Editing a minibinder against a Kocuria head-tail adaptor protein

Target, the Kocuria head-tail adaptor protein: MILLPNATAVILRPRVVNDMGSEFVDWEHPERIEFPGPCHVQDGATTETFERADSVETAYTLWAPLTPAVKPNDRVEFTYTAPPVTGTVTGLQVHGRPRVMIDPVDPDDSFQRVELTRLEG

Starting binder, 92 residues: QRERRRRFKRVKRKVLRMLQRALEDGDFDDDQRDIFREVIKALESFSTKGDDDSDFIDFIEALIDAADLFSRNGLDDLAYWFARYIEKLKKQ

The target site includes a largely nonpolar N-terminus (M1 to P5), strands bearing H40, W63, M101, F111 and R113, and an acidic stretch (D103, D106, D109). The binder meets it mainly through helices 1 and 4. All structures and binding effects here are computed, not measured. Each mutant is built on and compared with the reference, the best design so far, initially the starting binder.

1. Given M18D, D76N and D77R, the mutant is expected to fall far short of the reference. No reliable pose emerges. Binder D77 normally hydrogen-bonds to target W63 and pairs with target R113, which an arginine would likely repel. M18D also puts charge against the target's nonpolar M101.

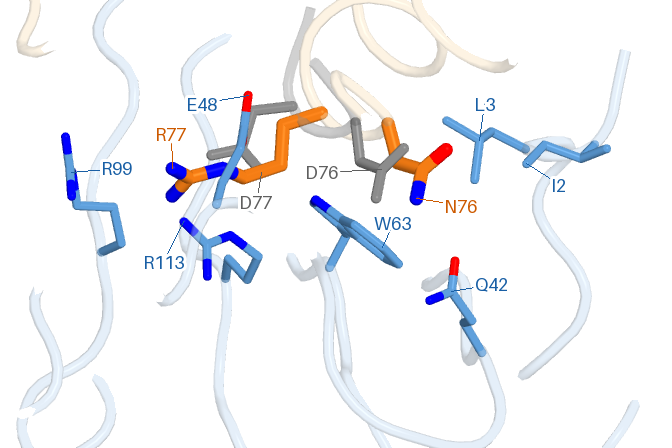
D77R and D76N overlaid on the earlier pose near target E48, W63 and R113, with old side chains gray, new ones orange and target residues blue. Only one of the repeated predictions is pictured each time, with dashes for its possible hydrogen bonds; some don't hold up in repeat predictions, and the text doesn't count them.

2. R17T, F28H and G74K yield a binder predicted to grip far less firmly, with no dependable placement. Binder R17 had rested on target V105, G74 only grazed the target, and F28 made no lasting contact. Disturbing the binder's own loops may matter too.

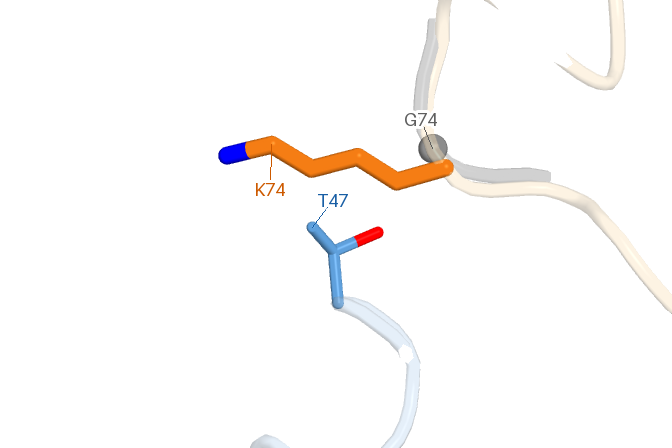
G74K overlaid on the earlier pose beside target T47.

3. K14L, D76E and I86F are together strongly unfavorable for predicted binding, and the pose is uncertain. Binder K14 forms salt bridges with target D103, D106 and D109. Leucine cannot, a plausible cost, though the other edits may contribute.

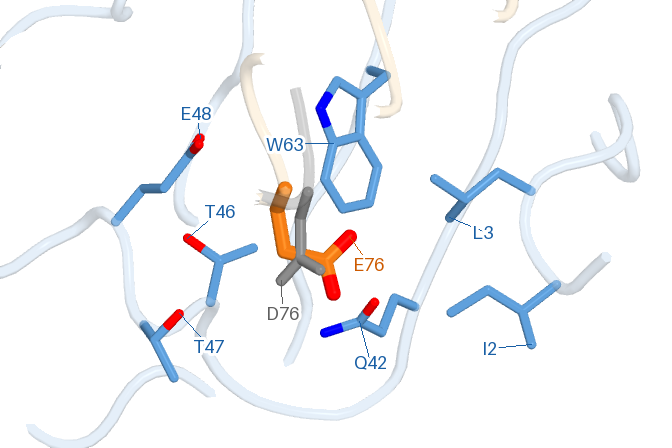
D76E overlaid on the earlier pose near target T46, E48 and W63.

4. The K14R, L75R, D77P mutant performs far worse in the model, finding no convincing pose. Arginine keeps the charge at binder position 14, but proline at 77 forfeits the salt bridge to target R113 and may distort helix 4.

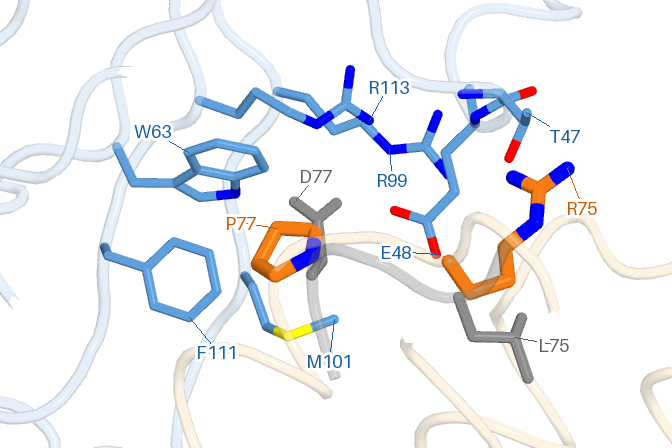
D77P and L75R overlaid on the earlier pose near target E48, W63 and R113.

5. With K14L, A67K and Y80S, binding is expected to fall far below the reference's. The complex cannot be modelled reliably. Besides again losing the lysine, the binder gives up the Y80 ring that lay against target L3, H40, W63 and F111, a surface serine is probably too small to cover.

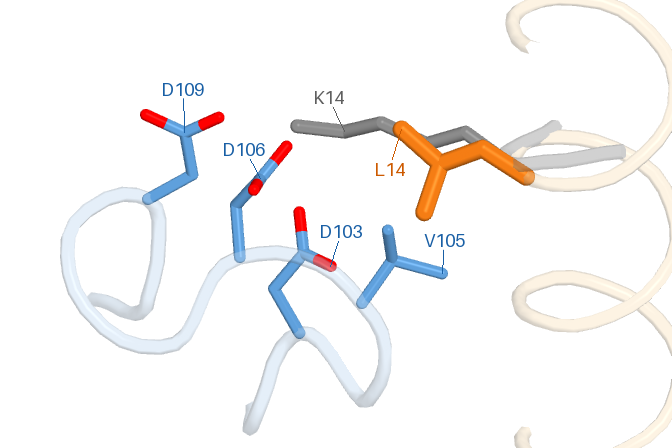
K14L overlaid on the earlier pose beside target D103, D106 and D109.

6. S71D, G74R and D76M give a much weaker predicted grip and no trustworthy pose. Binder D76 had touched target T46 and hydrogen-bonded to the E48 backbone, while S71 and G74 only skimmed the target. These contacts do not single out a cause.

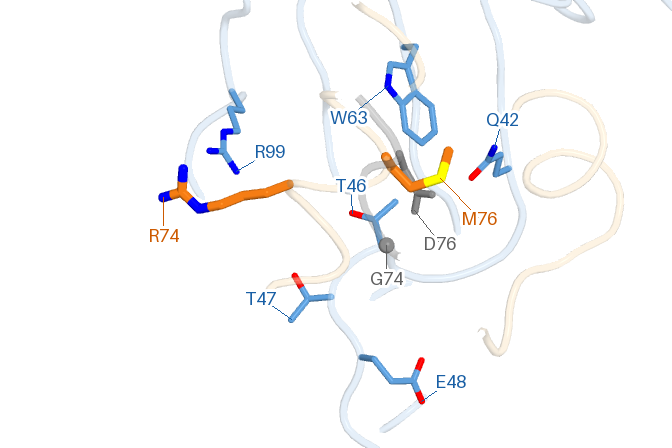
D76M and G74R near target T46, T47 and E48.

7. Combining K14R, M18F and I64G is highly unfavorable for modelled binding, leaving the placement uncertain. Rigid phenylalanine may fit target M101 less well than flexible methionine. Glycine removes the side chain that met target M1 and could loosen binder helix 3.

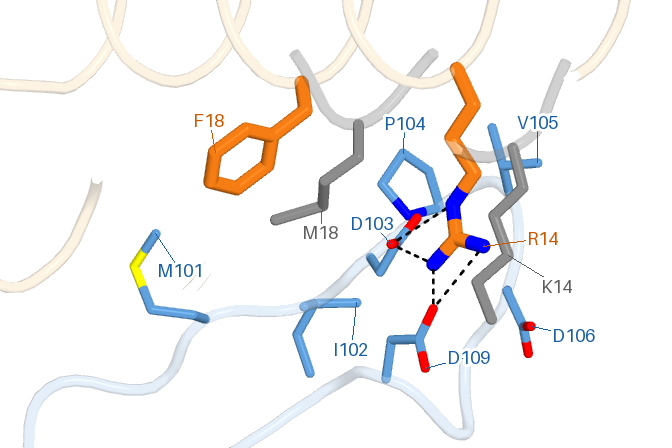
K14R and M18F near target M101, D103 and D106.

8. The R21Q, D27E, Y80W mutant is predicted to perform far better and becomes the reference. Binder W80 keeps tyrosine's partners and adds target L4, P5 and C39. Binder Q21 still meets target P104, and E27 makes no lasting contact, so the broader ring is the likeliest contributor, though it is not tested alone. Binder I64, S71 and A79 also make new contacts with the target's N-terminus.

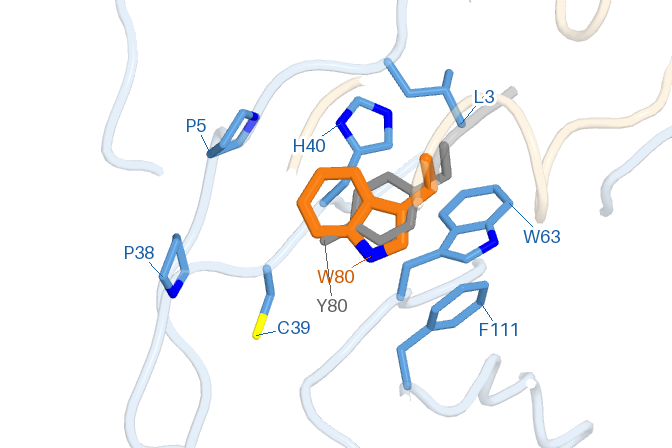
Y80W among target L3, P5, C39, H40, W63 and F111.

9. Given D68E, D76L and Y85Q, the mutant is expected to surpass the reference, and these edits are carried forward too. Binder D76 touched only target W63, whereas leucine also reaches L3 and T46, plausibly suiting this partly nonpolar patch. Binder E68 trades a hydrogen bond to the target M1 backbone for packing against M1 and I2, and Q85 just brushes the target. Binder R10 gains a salt bridge to target D106.

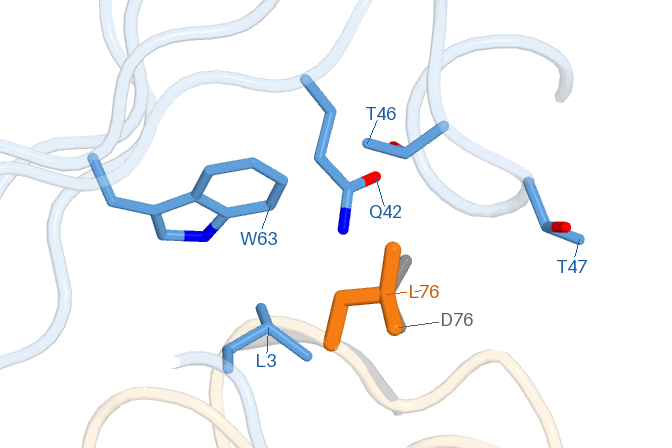
D76L beside target L3, T46 and W63.

10. E27L, L75F and L76K produce a binder computed to hold less firmly. Binder K76 hydrogen-bonds to target Q42 and the E48 backbone but loses L3 and T46, suggesting that polar bonds do not replace leucine's packing. E27L also removes a salt bridge that the reference makes with target R99, while binder F75 remains peripheral.

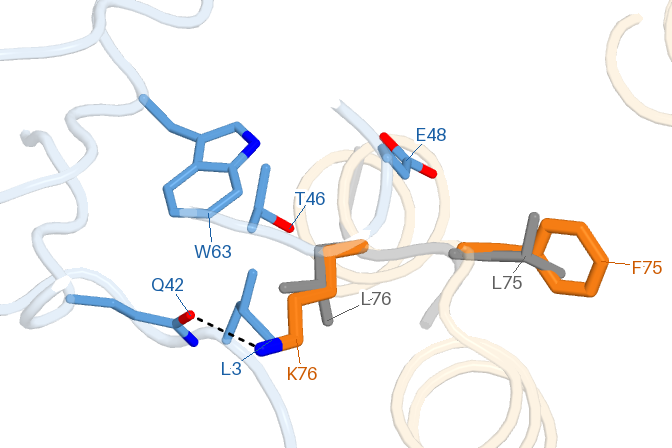
L76K and L75F near target L3, Q42, E48 and W63.

11. R10H, S45E and S71V are about neutral for predicted binding, so the reference stays. Binder H10 replaces the salt bridge to target D106 with a hydrogen bond, V71 loses serine's bond to the target M1 backbone, and E45 makes no lasting contact. Neither original bond appears essential.

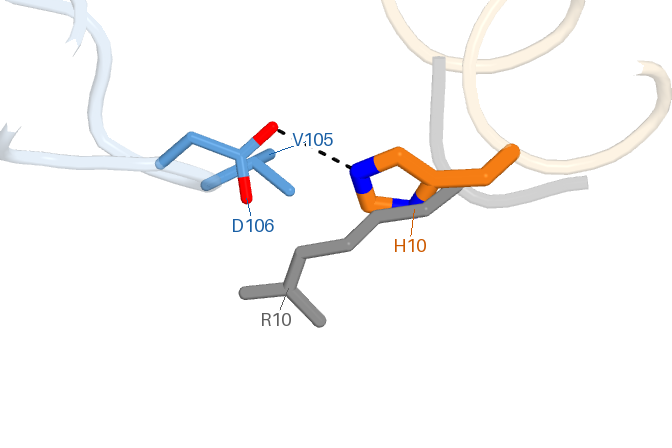
R10H beside target V105 and D106.

12. The R17Q, I64T, A83S mutant performs roughly on par with the reference in the model and is not kept. Binder Q17 rests on target P104 as arginine did, so charge seems unnecessary there. Binder T64 loosens its contact with target I2, while S83 adds a hydrogen bond to the target L3 backbone.

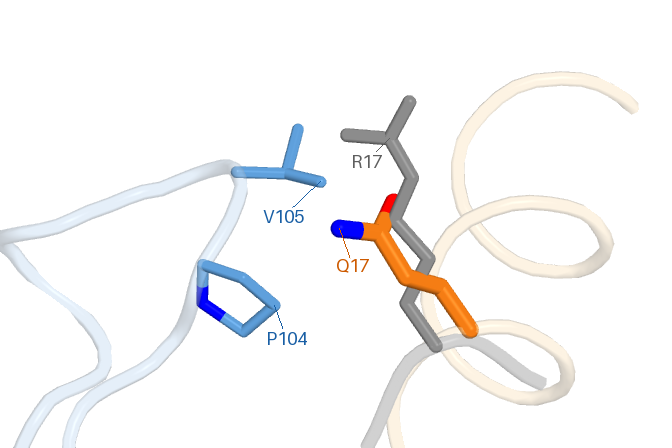
R17Q beside target P104 and V105.

13. With I64T, W81Y and R84Q, the mutant is expected to roughly equal the reference, which stands. Binder Y81 loses target M101 but, like tryptophan, lies against F111 and hydrogen-bonds to D103. A ring with a polar donor seems to suit this mixed surface. Binder T64 still meets target I2, and position 84 stays marginal.

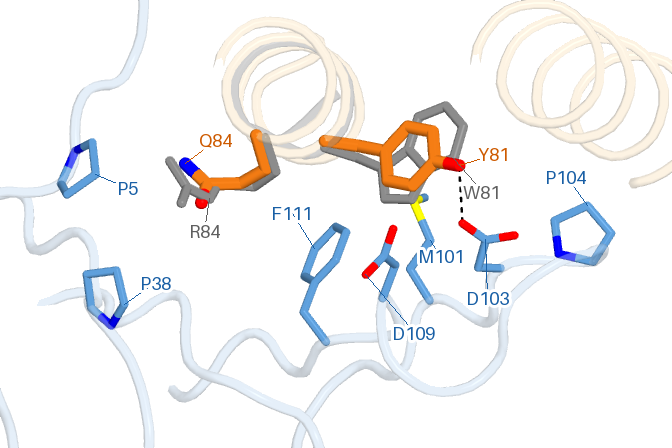
W81Y and R84Q near target P5, M101, D103 and F111.

14. E68T, W81V and A83Y yield a far looser predicted grip. Binder V81 retains only target F111, T68 loses target M1 and I2, and bulky Y83 meets target L4 and P5. The pose shifts, and helix 1 loses contacts with target M101, P104 and V105. Lost packing and added bulk could both contribute.

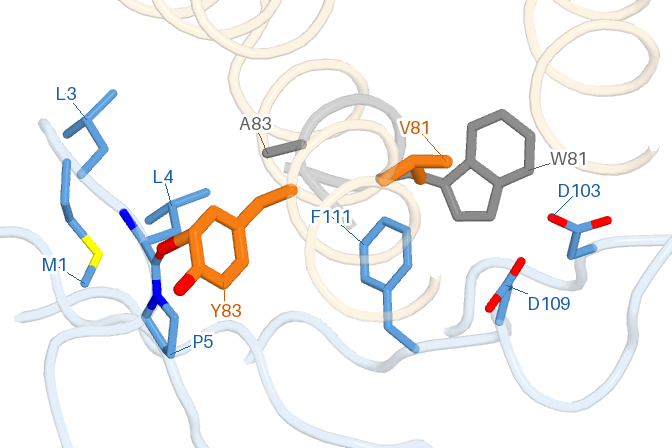
W81V and A83Y near target L4, P5, D103 and F111.

15. R10H, R17Q and W81Y are essentially neutral for computed binding and are not retained. Binder Y81 here keeps all of tryptophan's partners, H10 hydrogen-bonds to target D106, and Q17 only grazes the target. Tyrosine again looks an adequate substitute.

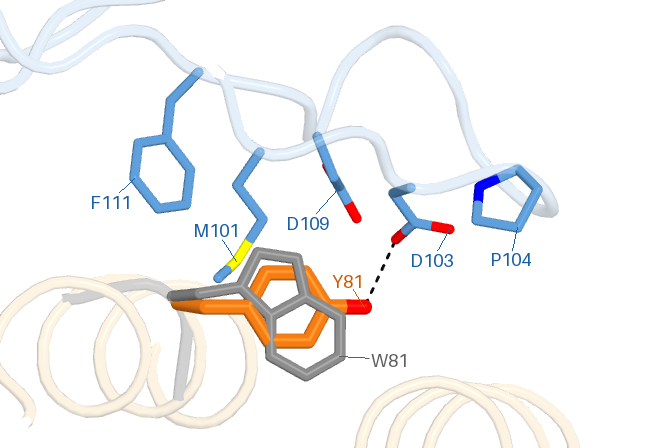
W81Y beside target M101, D103 and F111.

16. The R10M, R17Q, W81E mutant is predicted to fare far worse, with no credible pose. R17Q was tolerated earlier, which points to the other edits. Glutamate at binder position 81 removes the ring and would bring negative charge beside target D103. Methionine at 10 also gives up the polar link to target D106.

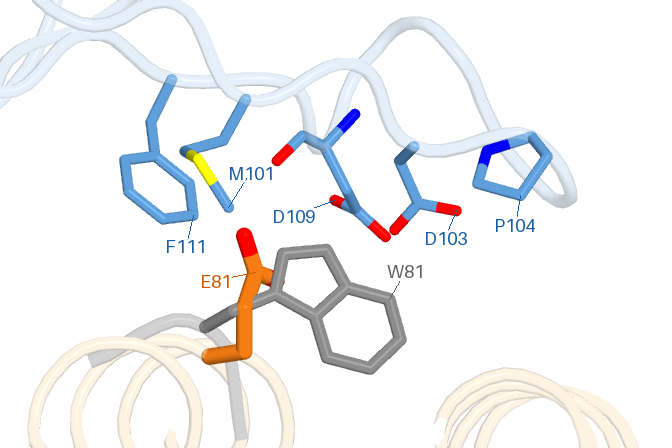
W81E near target D103, D109 and F111.

17. Given R10H, E68K and R84Q, the mutant is expected to trail the reference by a wide margin. Binder H10 still bonds to target D106, and Q84 now reaches the target M1 backbone and F111. Binder K68, however, loses target M1 and I2, and binder I64, S71 and L76 also lose their N-terminal contacts. Since R10H and R84Q each appeared in neutral mutants, the charge reversal at 68 is the leading suspect.

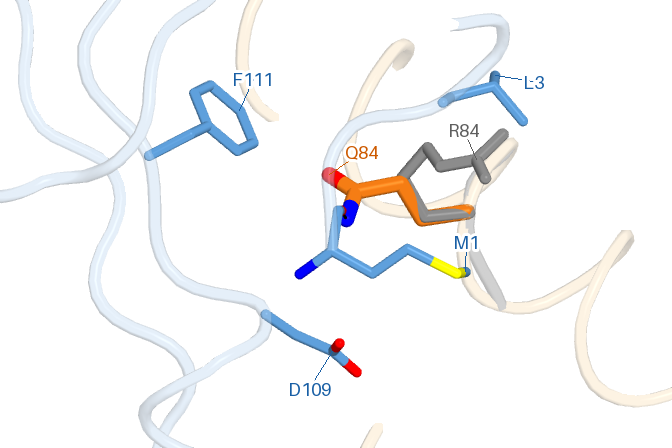
R84Q near target M1 and F111, with the old binder overlaid on the new pose.

The best design is mutant 9, carrying R21Q, D27E, D68E, D76L, Y80W and Y85Q. It is predicted to bind far better than the starting binder.

Final sequence: QRERRRRFKRVKRKVLRMLQQALEDGEFDDDQRDIFREVIKALESFSTKGDDDSDFIDFIEALIDAAELFSRNGLLDLAWWFARQIEKLKKQ

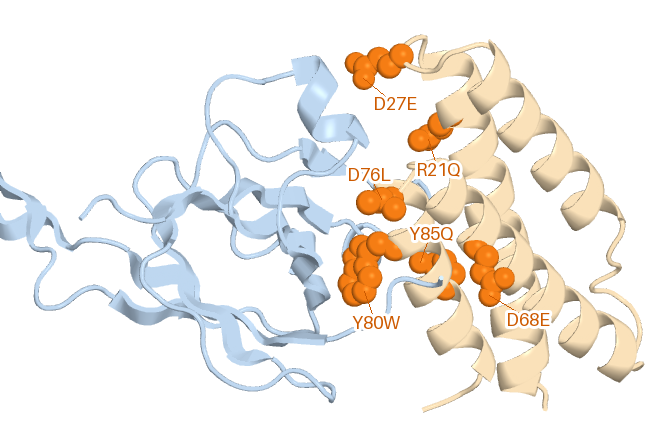
The final complex, with the target pale blue, the binder pale orange and side chains that differ from the start as orange spheres.

The predictions favor an interface centered on binder helix 4, although grouped edits leave each residue's share uncertain. Position 80 suits tryptophan, spread across target L3, P5, H40, W63 and F111. Position 81 suits tryptophan or tyrosine, covering target F111 while hydrogen-bonding to D103. Leucine at 76 packs against target L3, T46 and W63, and aspartate at 77 pairs with target R113.

Around this core, the models favor binder K14 facing the target's acidic stretch, M18 against target M101, and E68 beside the target's N-terminus. Binder positions 10, 17, 64, 71 and 84 tolerate some substitution. The changes to avoid, judging from mutants with weaker predicted binding, are small or acidic replacements for the aromatic rings, loss of the acid at 68 or 77, replacement of K14, lysine at 76, and large basic residues in place of G74.